Tuning an antibody against a bacterial DUF4911 protein

The target is a bacterial DUF4911 domain-containing protein: METLKILYRIPSQYIAYLKTTIESYDGMAVVTTVDPQAALVELKVSPGCETLIHELLDHLTIYENIPLTRIVRPGPNQP

The starting binder is an antibody Fv: VH: EVQLQQSGTVLARPGASVKMSCEASGYTSTRNFIHWVKQRPGQGLEWIGAIHPESGVTSYIQKFKGKAKLTAVTSTTSVYMELSSLTNEDSAVYYCTLAEGLFLMLYWGQGTLVTVSA VL: EIVLTQSPVTLSVTPGDSVSLSCRASRDIRGVLHWFQQTSHESPRLLIKYASTLVSGIPSRFSGSGSGTDFTLSINSVETEDFGMYFCQQSYPPLFTFGGGTKLEIK

Predicted structure:
């Protein structure tokens, strides 16, 4: 199974919290700040953890009011 | 009806290890975390950590890293907690709980009593 | 670490009284607070989830309120089976903590 890479926009004040929260779960995902000024982070999600990651991010959005926006990158050959 | 069955009482000596079990029945998914909670006599509740049985993903409070080890049989709701290097401070009832979703500790086992004495 | 401080430590009442139990968090946890009951020799039981939502099967005399740092569990007309320990718990990841508990005892 391949590692899933997901791009999110999150306000900069929450980036450290997101990273700490996600990386506290052994083997679930790794958070990398792509552009701190553009508030972009990338999640490298371990195989089999995709549903768990989405449930965690939904929890952060719904119950902790952390605004997370998934960023979809078109492939090189797509419109 | 969801039920959690925990293994029986353990009498142990200092320095030993103990492995206890928790088995959930009456539900159809291994996608819920199973959490572990410690309660010493006359004291409150202390969260140890959690395991997601389907993926094997774990989380622990720092105090219990190296003390507790959570494992699961893949694609089941049977999980285990091993406590190592036992001391008198480890004498407690240990509960497993099945979460609704990730974090809501909805269903509780009966507890496993661990007594550590010289 | 998020510390939850419960008060009072002990509350002595007569059946039929209405009571309120307090839980204060050391920082803003929004509404991610849950209430548990533990009666003698039993496992904890979830009563209220997310500050104010009553769990299915829990009697309606229980209710919860609050957000941020100050939370309250209310019991309208205490019944004899209600005596025991009450714990608040926060599930603000990655660390979960319990309050020290409030003992509800018969006067």
């Amino acid at each position: 199974m391949e590692t899933l890479k997901i791009l999110y926009r999150i306000p900069s004040q929450y980036i450290a919290y997101l990273k700490t929260t996600i990386e506290s779960y052994d083997g679930m995902a790794v958070v990398t700040t792509v552009d701190p000024q553009a508030a972009l982070v990338e999640l490298k999600v371990s195989p089999g953890c995709e549903t768990l990651i989405h449930e965690l991010l939904d929890h952060l959005t719904i119950y902790e009011n952390i605004p997370l926006t998934r960023i979809v990158r078109p492939g090189p050959n797509q419109p | 009806e969801v039920q959690l069955q925990q293994s029986g009482t353990v009498l142990a000596r200092p320095g030993a290890s103990v492995k206890m079990s928790c088995e959930a029945s009456g539900y159809t998914s291994t996608r819920n975390f199973i959490h572990w909670v410690k309660q010493r006599p006359g004291q409150g509740l202390e969260w140890i950590g959690a395991i997601h049985p389907e993926s094997g993903v774990t989380s622990y409070i720092q105090k219990f890293k190296g003390k507790a080890k959570l494992t699961a049989v893949t694609s089941t709701t049977s999980v285990y907690m091993e406590l190592s290097s036992l001391t008198n401070e480890d004498s407690a009832v240990y509960y497993c709980t099945l979460a609704e979703g990730l974090f809501l500790m909805l269903y509780w086992g009966q507890g496993t009593l661990v007594t550590v004495s010289a | 670490e998020i510390v939850l401080t419960q008060s009072p430590v002990t509350l002595s009442v007569t059946p039929g009284d209405s009571v309120s139990l307090s839980c204060r968090a050391s920082r803003d946890i929004r509404g991610v607070l849950h209430w548990f009951q533990q009666t003698s020799h039993e496992s904890p039981r979830l009563l209220i989830k997310y500050a104010s939502t009553l769990v299915s099967g829990i009697p309606s005399r229980f209710s919860g309120s609050g957000s941020g740092t100050d939370f309250t569990l209310s019991i309208n007309s205490v019944e004899t089976e209600d005596f025991g320990m009450y714990f608040c718990q926060q599930s603000y990841p990655p660390l979960f903590t319990f309050g020290g508990g409030t003992k509800l005892e018969i006067k």

The site is mostly helical. One stretch of the target supplies Tyr17, Thr20, Thr21 and Ser24, followed by a loop carrying Tyr25, Asp26 and Met28. Another supplies Thr51, Leu52, Glu55, Leu56, His59, Tyr63 and Glu64.

Antibody residues are marked VH or VL, and unmarked residues belong to the target. Numbering runs sequentially along each chain. All structures and outcomes here are predictions from a structural model, plausible but untested by experiment. Each variant is made from the incumbent, the best design so far, and compared with it.

Problem: What does VH Val57→Lys do in CDR-H2?

Solution: It is predicted to be strongly deleterious. The valine rests against Tyr25, Met28 and Leu52, while the variant has no reliable pose. This greasy patch probably accommodates a long, charged side chain poorly.

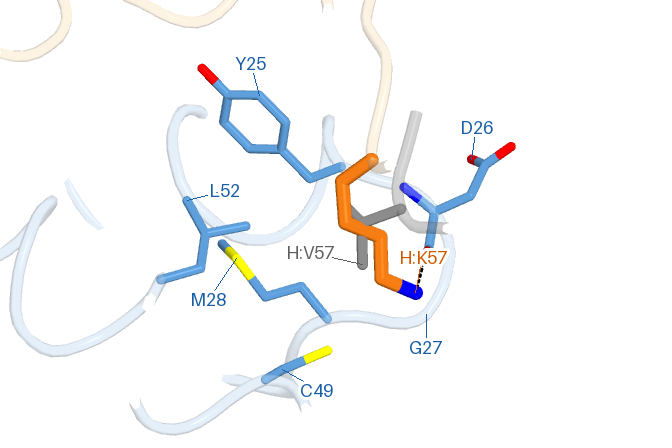
VH Val57→Lys, with the old side chain in gray, the new in orange, and target residues including Tyr25, Met28 and Leu52 in blue. Here and below, any dashes link polar atoms that lie close in one sampled model; the text goes by what most predictions agree on, which may be fewer bonds.

Problem: How do VH Leu102→Lys, VL Arg30→Ile and VL Val32→Ser fare together?

Solution: Computed binding drops sharply. In the incumbent, the leucine touches Leu52, Glu55 and Leu56, the arginine hydrogen-bonds to the Glu64 backbone, and the valine meets Tyr63. The variant cannot be placed with confidence. Charge beside the target's leucines is one suspect, but any of the mutations could be responsible.

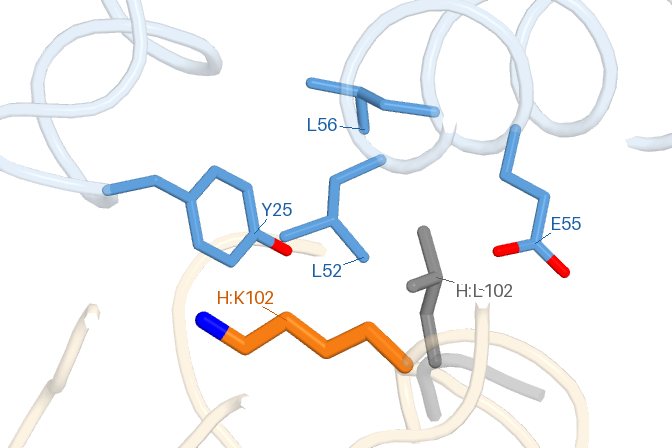
VH Leu102→Lys with target Tyr25, Leu52, Glu55 and Leu56.

Problem: What about VH Phe33→Ser, VH Phe103→Trp and VL Tyr92→Trp?

Solution: The set is predicted to be harmful. The small serine gives up the phenylalanine's packing on Tyr25 and Leu52. VH Trp103 keeps Leu56 and His59 but loses Tyr25, while VL Trp92 still meets Tyr17 and Glu64. Thinner aromatic cover for Tyr25 may be the cost.

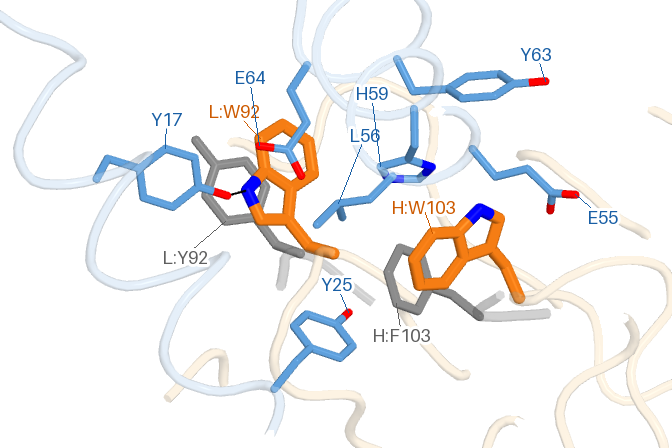
VH Phe103→Trp and VL Tyr92→Trp with target Tyr17, Tyr25, Leu56, His59 and Glu64.

Problem: What follows from VH Val57→Gly with VH Phe103→Tyr?

Solution: Computed binding falls steeply, and no dependable pose emerges. Glycine removes the side chain that lies against Tyr25, Met28 and Leu52, while tyrosine adds a hydroxyl to a ring among Tyr25, Leu56 and His59. Either a cavity or a buried polar group could explain the fall.

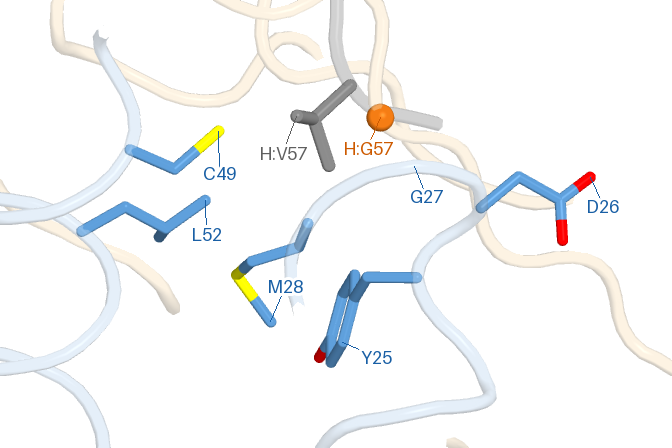
VH Val57→Gly with target Tyr25, Met28 and Leu52.

Problem: How does the design respond to VH Phe33→Trp, VH His52→Tyr and VL Tyr50→Asp?

Solution: The predicted effect is deleterious. Both enlarged VH rings still touch Leu52, and the tryptophan keeps Tyr25, but VL Asp50 loses the tyrosine's contact with Tyr63. That loss is a plausible cause, though the bigger rings may also fit less well.

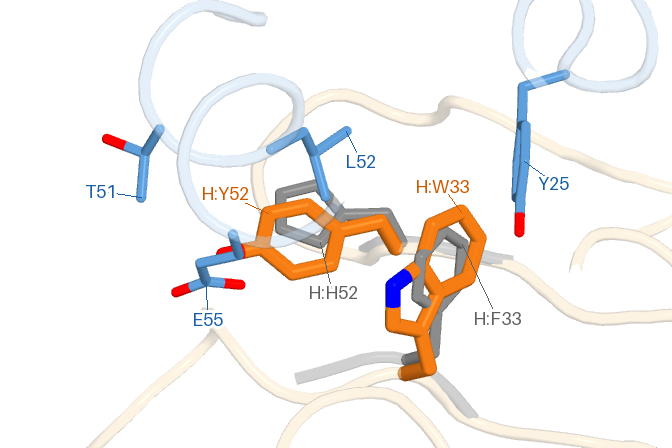
VH Phe33→Trp and VH His52→Tyr with target Tyr25, Thr51, Leu52 and Glu55.

Problem: What does VH Thr58→Arg do in CDR-H2?

Solution: It is predicted to be neutral, so the starting design remains the incumbent. Both residues make the same backbone-to-backbone hydrogen bond with Asp26, which is probably why the side chain matters little.

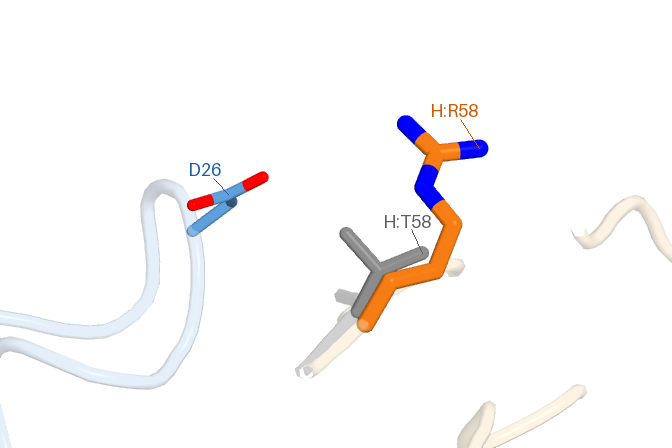
VH Thr58→Arg with target Asp26.

Problem: What happens with VH Phe33→Tyr alone, in CDR-H1?

Solution: Computed binding goes down. Phenylalanine sits against Tyr25 and Leu52, whereas the tyrosine variant has no trustworthy pose. Only a hydroxyl separates the two, suggesting that this spot lacks either the room or a hydrogen-bond partner for it.

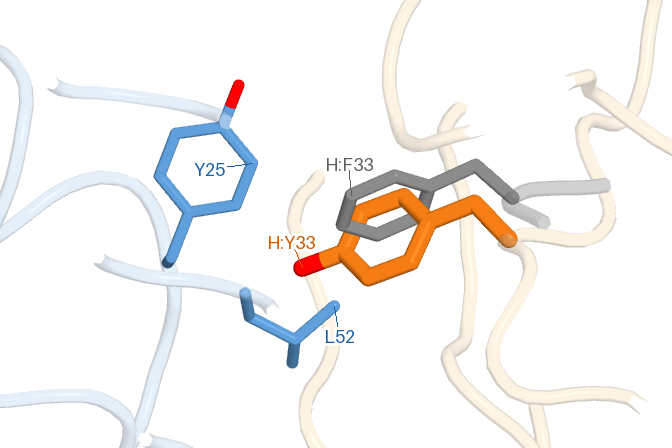
VH Phe33→Tyr with target Tyr25 and Leu52.

Problem: How do VH Leu102→Ile and VL Pro93→Gly fare in the two CDR3 loops?

Solution: The pair is predicted to be beneficial and joins the incumbent. Isoleucine keeps Glu55 and Leu56, trades Leu52 for Tyr25, and adds a backbone hydrogen bond to Glu55. Glycine gives up the proline's bond to Tyr17 and its packing on Thr21 and His59, but the nearby VL Ser91 backbone now bonds to His59. The loops may settle more comfortably, although neither mutation can be credited alone.

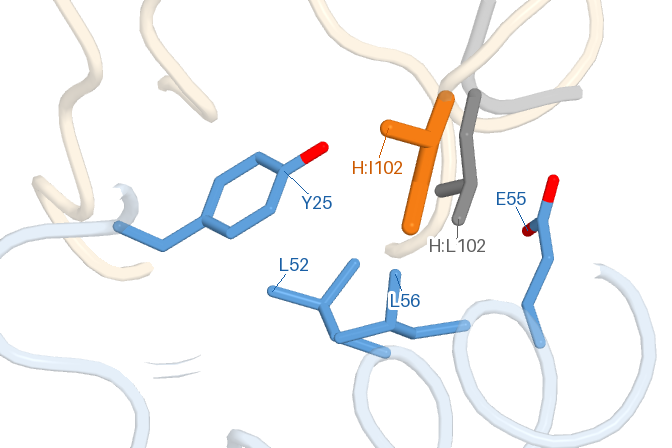
VH Leu102→Ile with target Tyr25, Leu52, Glu55 and Leu56.

Problem: What comes of VH Phe33→Val with VL Gly93→Ile?

Solution: Together they are predicted to be harmful. Valine loses Tyr25 and only grazes Leu52, while isoleucine makes firmer contact with Tyr17 than glycine does. That gain seems too small to repay the missing ring.

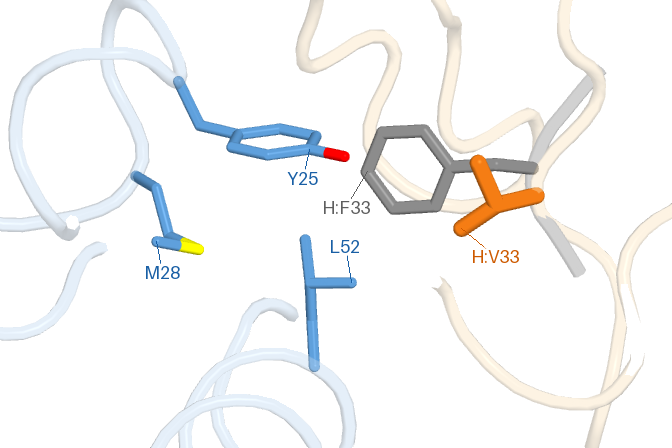
VH Phe33→Val with target Tyr25, Met28 and Leu52.

Problem: What about VH Ser55→Gly, VL Tyr50→Glu and VL Tyr92→Ile?

Solution: Computed binding declines. Glycine drops the serine's faint contacts with Cys49 and Leu52, and glutamate replaces packing on Tyr63 with a hydrogen bond. Isoleucine preserves the Glu64 contact and a backbone bond to His59. Tyr63 may prefer a ring as its neighbour, especially since an acid could be repelled by Glu64.

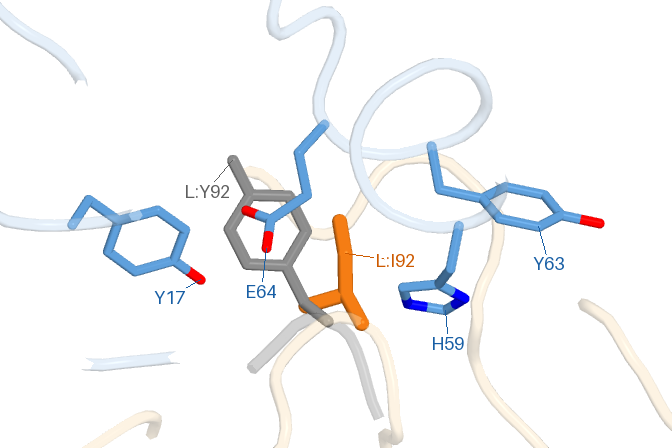
VL Tyr92→Ile with target Tyr17, His59, Tyr63 and Glu64.

Problem: What do VH Arg31→Tyr and VL Val32→Trp do in the two CDR1 loops?

Solution: They are predicted to be very harmful. Tyrosine forfeits the arginine's salt bridge with Glu55 and its contact with Thr51. Tryptophan leaves the valine's partner, Tyr63, for Tyr17, Glu64 and Ile66, and the antibody shifts on the target. Lost charge pairing and added bulk could both contribute.

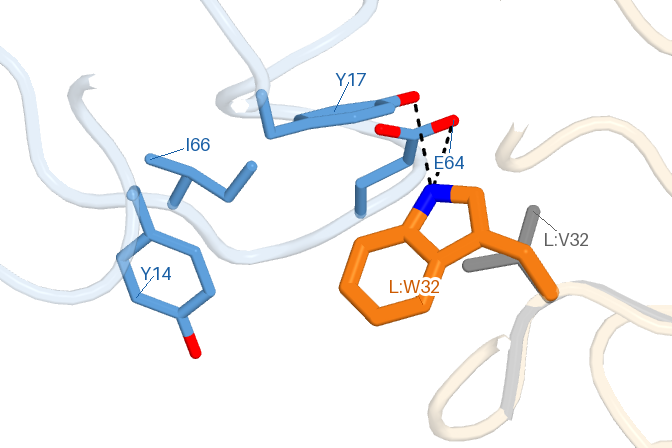
VL Val32→Trp with target Tyr14, Tyr17, Glu64 and Ile66, the old binder overlaid on the new pose.

Problem: How does the design take VH Phe33→Val, VL Tyr50→Thr and VL Gly93→Asn?

Solution: Computed binding goes down. Valine again loses Tyr25 and scarcely reaches Leu52, and threonine only brushes Tyr63. Asparagine stays as loosely engaged with Tyr17 and Glu64 as glycine. Removing the aromatic rings is the likeliest explanation.

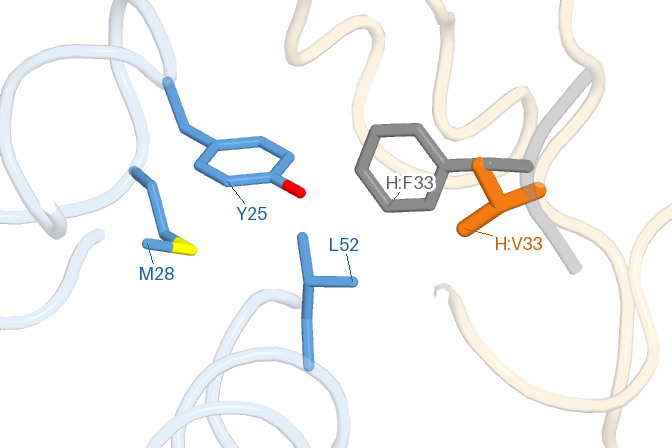
VH Phe33→Val beside target Tyr25, Met28 and Leu52.

Problem: What results from VH His52→Ile, VH Val57→Ile and VL Ser91→Thr?

Solution: The combination is predicted to be strongly deleterious. VH Ile52 keeps Leu52, and VH Ile57 adds Gly27 to Tyr25 and Met28. However, backbone hydrogen bonds vanish between VL position 91 and His59 and between VL Arg30 and Glu64, and VH Phe103 leaves Leu56. Extra bulk may nudge the loops, but the contacts do not fully explain so large a drop.

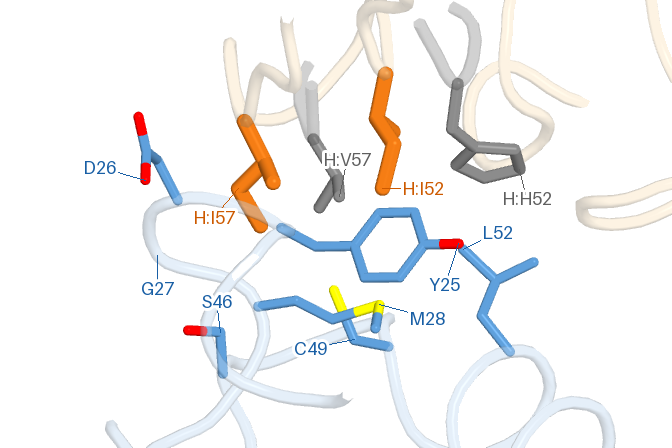
VH Val57→Ile and VH His52→Ile with target Tyr25, Gly27, Met28 and Leu52.

Problem: What about VH Ser59→Lys, VH Phe103→Leu and VL Tyr50→His?

Solution: Computed binding goes up, and all three are carried forward. The serine bonds to the Ser24 backbone and touches Tyr25, whereas the longer lysine packs against and hydrogen-bonds to both. Leucine keeps His59 but releases Leu56, and histidine maintains a ring against Tyr63. VH Ile102 also picks up Leu52, though its bond to Glu55 goes. The lysine's reach may help, but its share is not isolated.

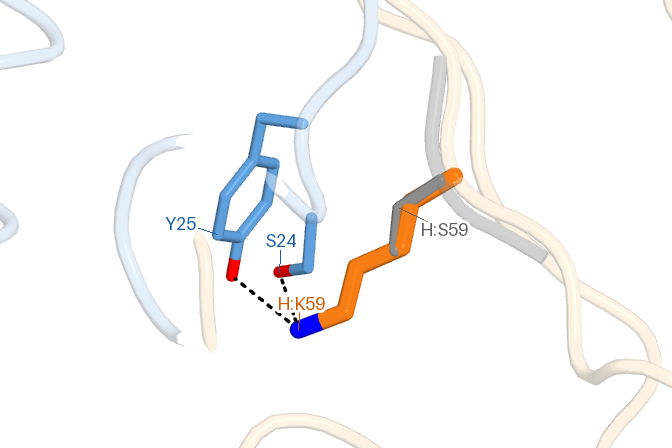
VH Ser59→Lys with target Ser24 and Tyr25.

Problem: What does VL Ser91→Asn do in CDR-L3?

Solution: It is predicted to be helpful, and the variant becomes the incumbent. Both residues merely skim His59 and Glu64, and VH Lys59 loses its hydrogen bond to Tyr25. The contacts do not explain this gain.

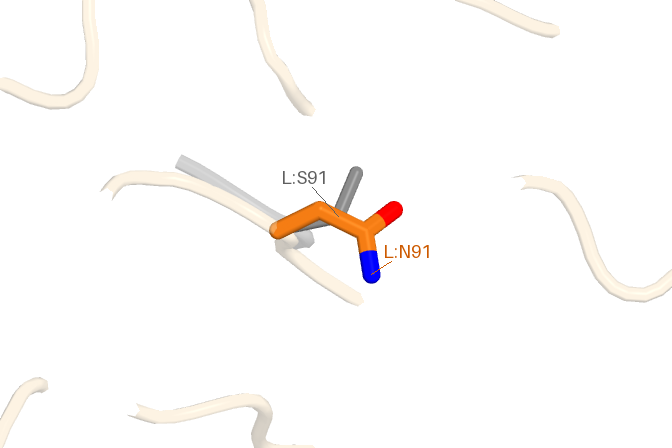
VL Ser91→Asn, with no target residue near enough to draw.

Problem: How do VL Pro94→Glu and VL Phe96→Leu fare in the same loop?

Solution: The predicted effect is harmful. Glutamate meets Ser24 in place of the proline's Thr20, leucine loses a light touch on Tyr25, and VL Tyr92 comes away from Tyr17. Proline's rigidity may help hold this loop in shape.

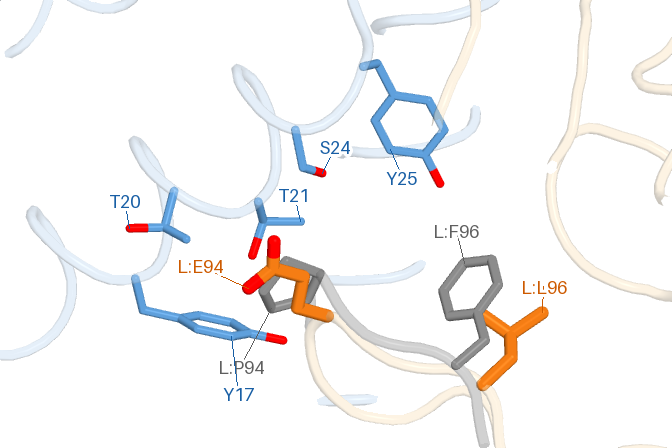
VL Pro94→Glu and VL Phe96→Leu with target Tyr17, Thr20, Ser24 and Tyr25.

Problem: What happens with VH Ile102→Asn and VL Tyr92→Asn?

Solution: Computed binding plunges, leaving no credible pose. The isoleucine nestles among Tyr25, Leu52, Glu55 and Leu56, and the tyrosine lies against Tyr17 and Glu64. Small polar amides probably cannot replace that packing, in keeping with the earlier variant carrying VH Lys102.

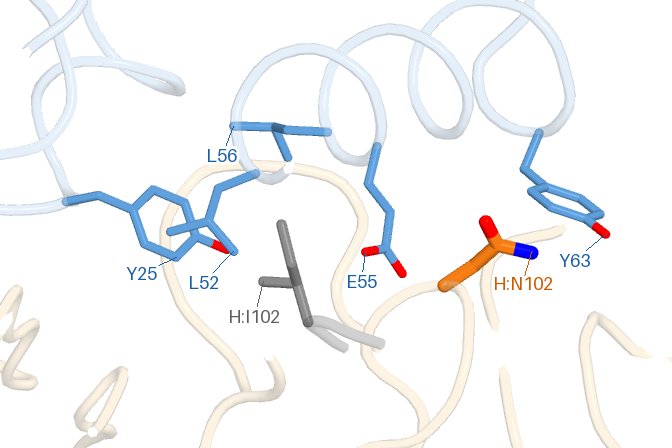
VH Ile102→Asn, overlaid on the earlier design's pose, with target Tyr25, Leu52, Glu55 and Leu56.

The best design overall carries VH Ser59→Lys, VH Leu102→Ile, VH Phe103→Leu, VL Tyr50→His, VL Ser91→Asn and VL Pro93→Gly. Its interface is modelled with confidence, and its predicted binding is far better than at the start.

Its sequence is: VH: EVQLQQSGTVLARPGASVKMSCEASGYTSTRNFIHWVKQRPGQGLEWIGAIHPESGVTKYIQKFKGKAKLTAVTSTTSVYMELSSLTNEDSAVYYCTLAEGILLMLYWGQGTLVTVSA VL: EIVLTQSPVTLSVTPGDSVSLSCRASRDIRGVLHWFQQTSHESPRLLIKHASTLVSGIPSRFSGSGSGTDFTLSINSVETEDFGMYFCQQNYGPLFTFGGGTKLEIK

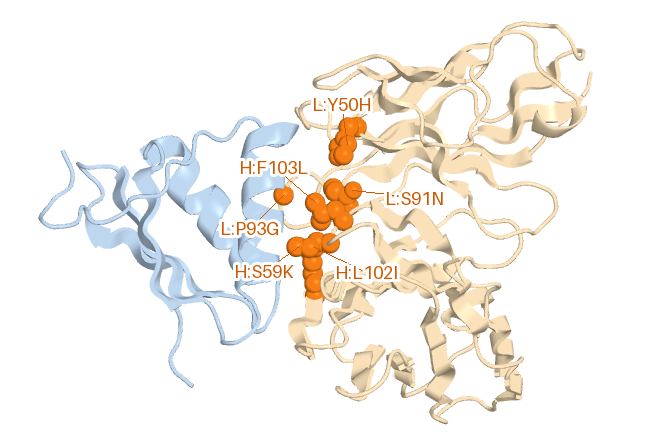
The whole complex, with the target in pale blue, the binder in pale orange, and side chains that differ from the start as orange spheres.

The predictions favor a binder that covers the patch of Tyr25, Met28, Leu52 and Leu56 with closely fitted nonpolar side chains: phenylalanine at VH 33, valine at VH 57 and isoleucine at VH 102, with VH Leu103 alongside on His59. Around that patch they favor long, basic residues, with VH Lys59 at Ser24, VH Arg31 near Thr51 and Glu55, and VL Arg30 at Glu64. VH 58 holds Asp26 through its backbone and accepts threonine or arginine.

On the VL side, the favored designs meet Tyr63 with a ring at position 50 and a compact valine at 32. Their CDR-L3 combines VL Asn91 and VL Gly93 with VL Tyr92 against Tyr17 and Glu64 and VL Pro94 against Thr20.

The clearest things to avoid, each modelled alone, are lysine at VH 57 and tyrosine at VH 33. Combined mutations also argue, less directly, against resizing either position, putting polar residues at VH 102, placing acids at VL 50, or adding bulk at VL 32.